# Recognition of phosphocarrier protein HPr by a helical minibinder

The starting design was a 76-residue minibinder directed at HPr, a phosphocarrier protein of bacterial sugar uptake.

Target sequence: MPSHQAVVTAAVGLHARPAAMFVRAVNETGLPVLIARKGISAVDARSLLQVMAADFQTGCTVELSVNEELLDGPESAAHALAALQSLGSLLESQGASQQPVGS

Starting design: SFNFFGVSPANLKMMIDTVSLARRFVDMYKKQNGAGDDDPEAIEFKSMLKSEIYEIGKEHGIPEKVVDKLIDQILD

Predicted complex (target, then binder):
Amino acid sequence: MPSHQAVVTAAVGLHARPAAMFVRAVNETGLPVLIARKGISAVDARSLLQVMAADFQTGCTVELSVNEELLDGPESAAHALAALQSLGSLLESQGASQQPVGS
Amino acid sequence: SFNFFGVSPANLKMMIDTVSLARRFVDMYKKQNGAGDDDPEAIEFKSMLKSEIYEIGKEHGIPEKVVDKLIDQILD
Repeated sequence: MPSHQAVVTAAVGLHARPAAMFVRAVNETGLPVLIARKGISAVDARSLLQVMAADFQTGCTVELSVNEELLDGPESAAHALAALQSLGSLLESQGASQQPVGS
Repeated sequence: SFNFFGVSPANLKMMIDTVSLARRFVDMYKKQNGAGDDDPEAIEFKSMLKSEIYEIGKEHGIPEKVVDKLIDQILD
């Protein structure tokens, strides 16, 4: 099952603008992405309501995954992993540098 | 079980809770960003939540008119 760990870095946690940006990015992948942390069941990362209700706080490590049974073959698993890595990078970018340098 | 216009009491309660949760998230967004009701980004954030509320209603067979009323009473 494709998965990738990342840290929530937005100061407010995965709420408000950071959450909306993340959920948009998930939906742009077209993949049924799940997000979880230790101690909770995975929630649908395509849902802004579920993501914010899960209350992923700044500094927590989350696991992003896609159920492999929902994918259209082994090349789709590699595509899913790349997408999960990109979503993880988004989460890790939200705390340090939300804006490009010099603008 | 009770069925009002195709909406069970459990589904109605679930929808009320969902819209109420969305209202709390909109209020939190506006506090954190110092935004009023006319802020375009806050409007877009609320629109994302409304879209999910309608999808949930559709998935549970809840008439759109019921969802409209709940949004009007609780969220808007």

Two binder helices lay against the target. From the first, F25 packed on target L49, M52 and A53, and Y29 on target A16 and R17. From the second, F45, M48 and L49 gathered around target L48, E41 and E44 formed salt bridges with target R17 and R24, and E52 was hydrogen-bonded at target residues 47 to 49.

All structures and effects on binding here were computed, with each verdict reflecting how a modelled interface was judged, not a measurement. Each mutant was compared with its parent, the best design up to that point.

## The nonpolar patch and its polar edge

The first mutant combined Q to R at position 32, M to G at position 48 and I to L at position 53. Q32 had grazed target V12 and A16, M48 had covered target A20, R24 and L48, and I53 had no steady contact. The combination ranked worse. R32 packed on target V12 and A16, and L53 reached target L49, but G48 touched nothing steadily. Lost packing and glycine's poor helix propensity may have outweighed the gains.

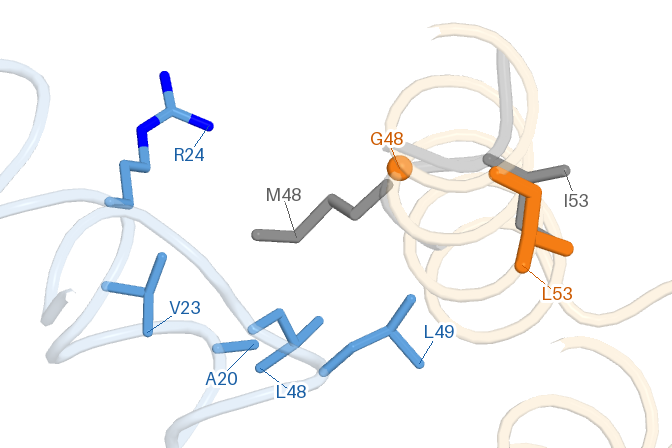
Binder M to G at position 48 and I to L at position 53 near target A20, R24, L48 and L49, with old side chains gray, new ones orange and target residues blue. In every panel, a dashed line is a polar contact in that particular model; the text follows the consensus of the predictions, so the two can differ.

The next replacement was E to M at position 52, where glutamate had hydrogen-bonded to target S47 and the backbone of target L48 and L49. The predicted effect was strongly negative, and the binder had no reliable placement. Methionine has similar reach but no carboxylate to accept those bonds.

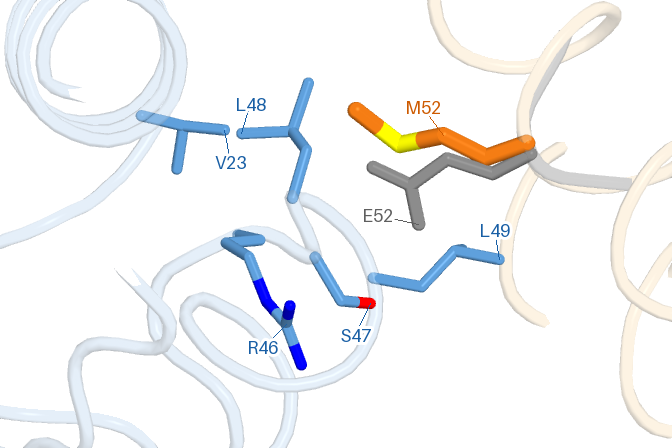
Binder E to M at position 52, overlaid on the parent's pose, near target S47, L48 and L49.

F to L at position 25 exchanged the ring that lay across target L49, M52 and A53. This was predicted to destabilize the complex greatly. Leucine kept the first two contacts but missed A53, and binder M48 lost target R24. Hydrophobicity alone seemed insufficient without the ring's breadth.

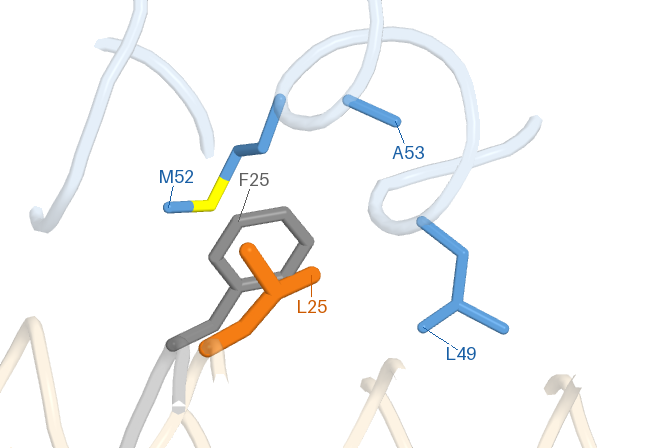
Binder F to L at position 25 beside target L49, M52 and A53.

E to V at position 52 again altered the residue bonded to target S47 and the adjoining backbone. It was computed to be highly unfavorable, leaving the binding geometry uncertain. Short, nonpolar valine could supply none of the hydrogen bonds.

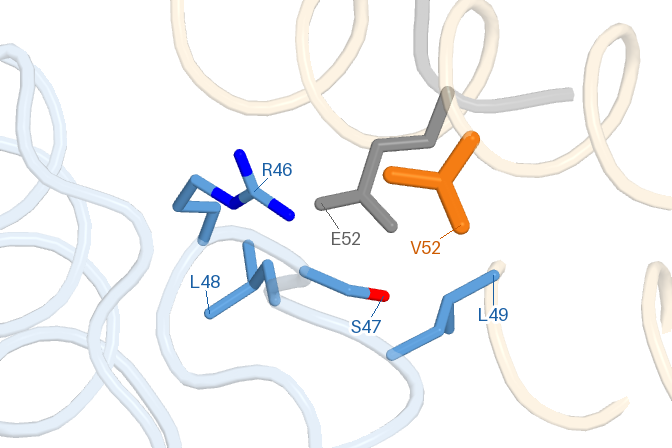
Binder E to V at position 52 near target S47, L48 and L49.

## The arginines and the serine site

One mutant joined F to Y at position 5, N to D at position 11 and E to D at position 41. Only E41 had a steady partner, target R17. The ranking was essentially unchanged. Aspartate kept the salt bridge and packed on R17, suggesting that a shorter acid sufficed, while the other two residues stayed out of contact.

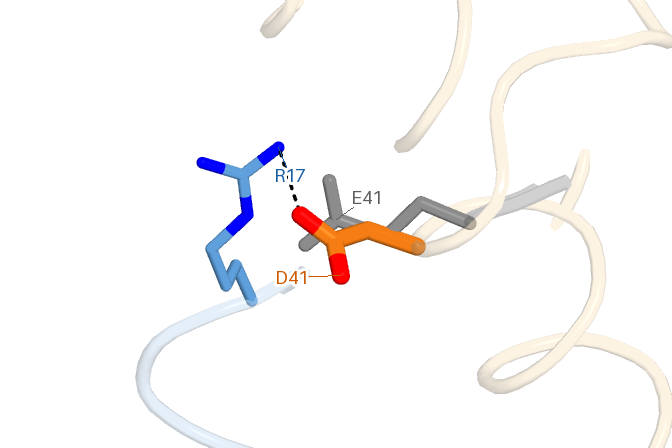
Binder E to D at position 41 beside target R17.

Another carried N to L at position 3, G to D at position 36 and E to K at position 44. The first two were loop residues without steady contacts, whereas E44 had paired with target R24. The predicted effect was neutral. None of the new residues engaged the target, so that salt bridge appeared dispensable.

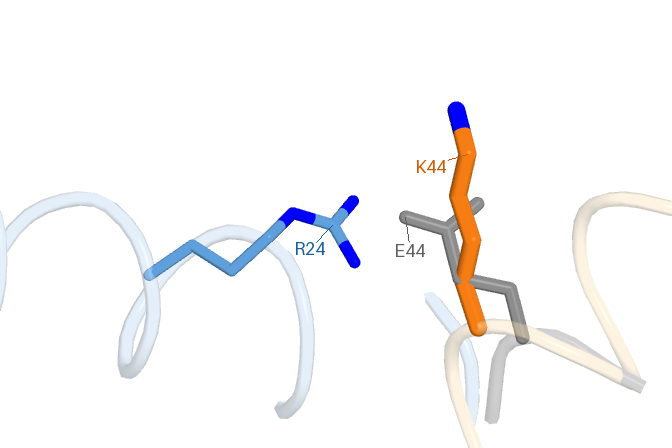
Binder E to K at position 44 near target R24.

E to Y at position 52 put a phenol in place of the carboxylate bound at target residues 47 to 49. The mutant ranked far worse and could not be placed with confidence. Together with methionine and valine, tyrosine pointed to a need for a compact group accepting several hydrogen bonds at once.

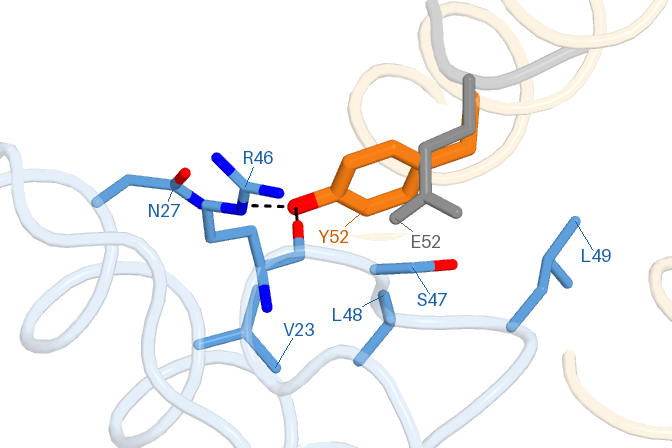
Binder E to Y at position 52 near target S47, L48 and L49.

## The histidine and its surroundings

M to E at position 28 changed a residue that had only brushed target H15. The replacement was predicted to stabilize the complex, and this mutant became the parent. Glutamate packed on H15 and hydrogen-bonded to it, apparently giving the imidazole a polar partner that methionine could not provide.

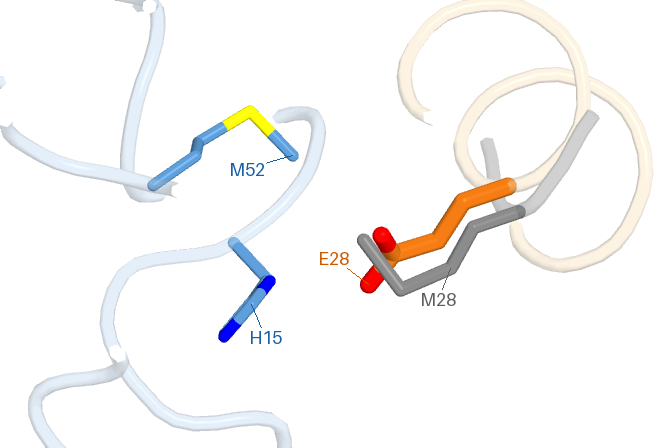
Binder M to E at position 28 with target H15 and M52.

The following mutant had E to Q at position 28, Y to F at position 29 and L to Y at position 49. The old residues had engaged target H15, target A16 and R17, and target L48 and L49, respectively. The set was computed to be very unfavorable. Q28 lost the hydrogen bond, F29 retained only A16, and Y49 still met both leucines. The missing bond or a crowded tyrosine could have been responsible, but neither was tested alone.

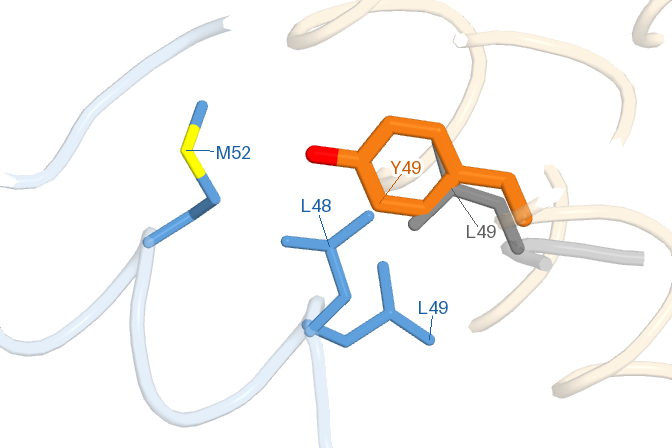
Binder L to Y at position 49 against target L48, L49 and M52.

N to A at position 33 trimmed a side chain that packed on target R17 in the parent. The mutant ranked about level. Alanine made no steady contact, implying that asparagine's contribution had been small.

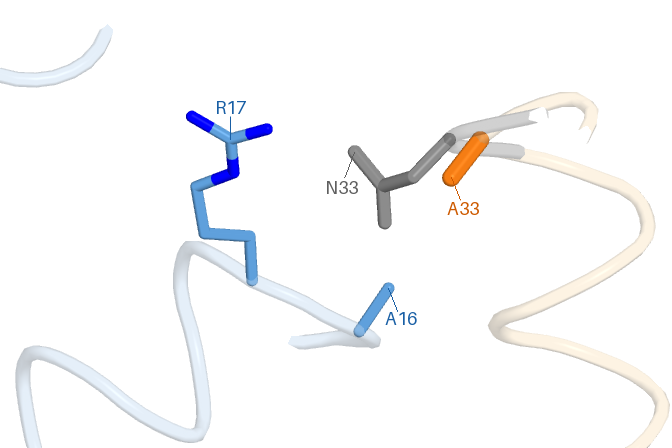
Binder N to A at position 33 near target A16 and R17.

## The rim and a binder loop

L to Y at position 21 enlarged a residue in light contact with target L49 and A53. The predicted effect was negative. Tyrosine held no steady contact, perhaps fitting this edge poorly, although so small a loss of contact did not fully explain the result.

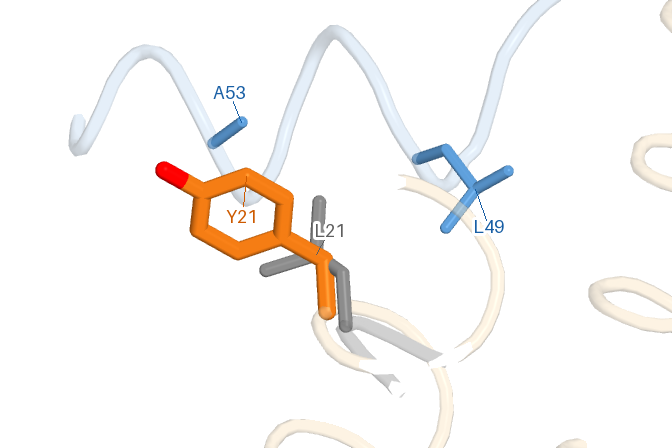
Binder L to Y at position 21 near target L49 and A53.

D to S at position 38 altered a loop residue with no steady target contact. It made little predicted difference, consistent with serine also staying clear of the target.

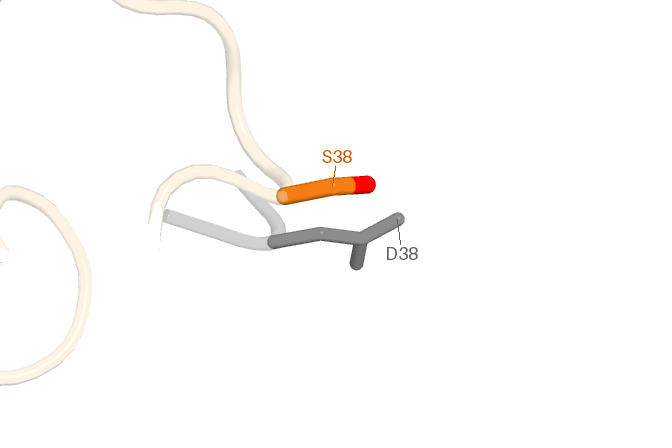
Binder D to S at position 38, with no target residue near enough to draw.

## The central face and its flanks

F to N at position 25, Y to Q at position 29 and L to T at position 49 were made together. The rings had covered target L49, M52, A53, A16 and R17, and the leucine had met target L48 and L49. This mutant ranked far below the parent. N25 hydrogen-bonded to target H15 and the A16 backbone, and Q29 to the R17 backbone, but T49 missed target L48 and binder E28 lost H15. The new polar contacts apparently could not repay the lost packing and histidine bond.

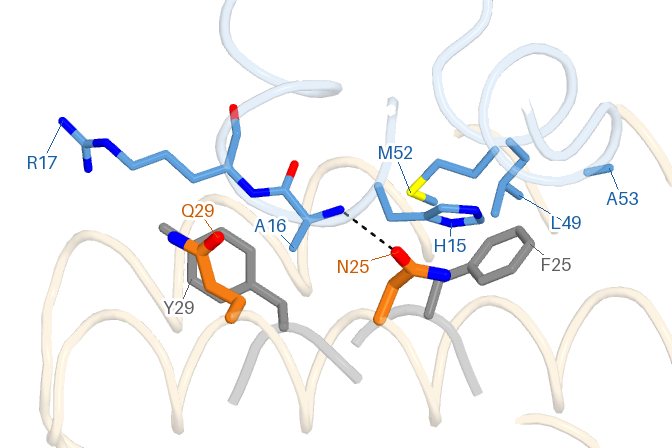
Binder F to N at position 25 and Y to Q at position 29 near target H15, A16, R17, L49 and M52.

Next came T to D at position 18, Q to N at position 32 and E to N at position 44. T18 had skimmed target L49, Q32 packed on target V12 and A16 in this parent, and E44 had paired with target R24. The trio was computed to be unfavorable. All three new residues touched those partners only lightly. Since the R24 bridge had seemed expendable, the shortened residue 32 or the added charge near target L49 were likelier causes.

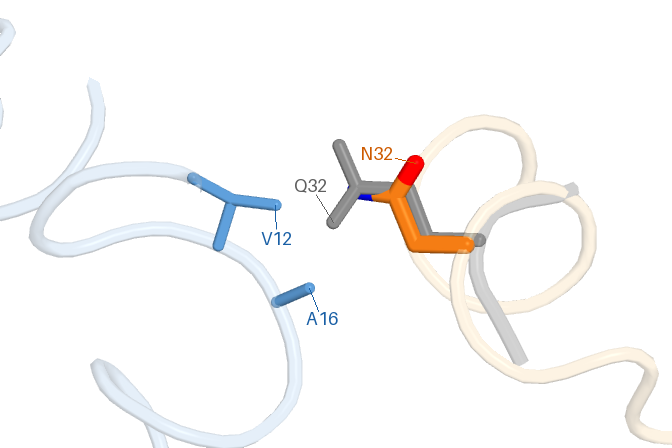
Binder Q to N at position 32 beside target V12 and A16.

Q to N at position 32 was then combined with E to R at position 41 and L to I at position 49, changing the partners of target V12 and A16, of R17, and of L48 and L49. The mutant ranked worse. Isoleucine kept both leucine contacts, but N32 again fell short, and R41 brought positive charge near target R17, probably causing repulsion.

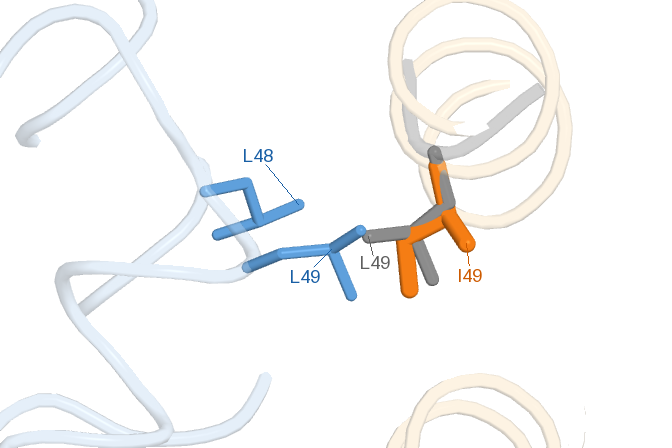
Binder L to I at position 49 against target L48 and L49.

A further mutant carried N to Q at position 33, E to R at position 41 and F to M at position 45. N33 and E41 had contacted target R17, while F45 had spanned target A16, A20, L48 and M52. The predicted destabilization was large. Q33 lost contact, R41 again faced a like charge, and M45 kept only A16 and M52. The thinner packing plausibly compounded the repulsion.

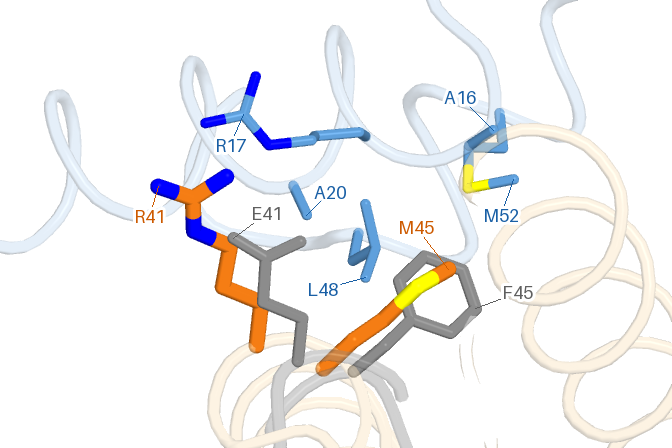
Binder F to M at position 45 and E to R at position 41 near target A16, R17, A20, L48 and M52.

Y to F at position 29 was combined with N to A at position 33 and A to T at position 42. Y29 had packed on target A16 and R17, N33 on R17, and A42 had no steady partner. The predicted effect was positive, and all three were kept. F29 retained both contacts, A33 grazed R17, and T42 made no steady contact. The contacts did not explain the gain; alanine alone had been neutral, and the other replacements were never isolated.

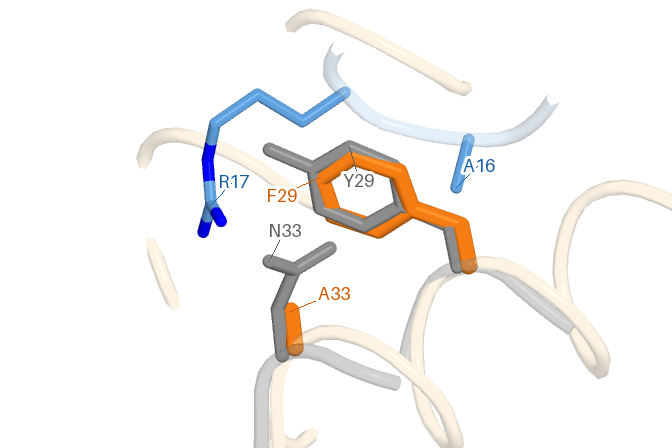
Binder Y to F at position 29 and N to A at position 33 beside target A16 and R17.

## The interface as a whole

That last mutant was the best overall, carrying E28, F29, A33 and T42. It ranked far better than the starting design, with a confidently predicted interface.

Final design: SFNFFGVSPANLKMMIDTVSLARRFVDEFKKQAGAGDDDPETIEFKSMLKSEIYEIGKEHGIPEKVVDKLIDQILD

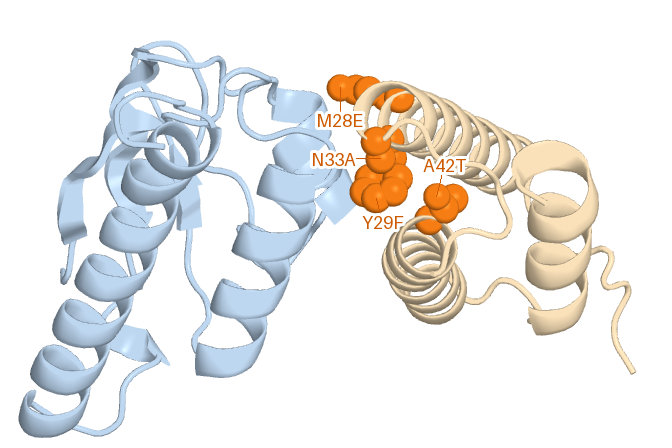
The final complex, with the target pale blue, the binder pale orange and side chains differing from the start as orange spheres.

The predictions favored two binder glutamates: E52 at target S47 and the adjoining backbone, and E28 at target H15. They also favored a broad nonpolar face, with F25 over target L49, M52 and A53, and an aromatic residue at 29 against target A16 and R17. F45, M48 and an aliphatic residue at 49 around target L48 appeared to complete that face, with L21 and Q32 at its edges, although evidence for all but L21 came from combined replacements. Either acid seemed to suit position 41 opposite target R17, while the bridge to target R24 looked optional.

The modelled outcomes argued against giving up the carboxylate at binder position 52, making the central side chains smaller or polar, placing tyrosine at 21, and setting a positive charge opposite target R17.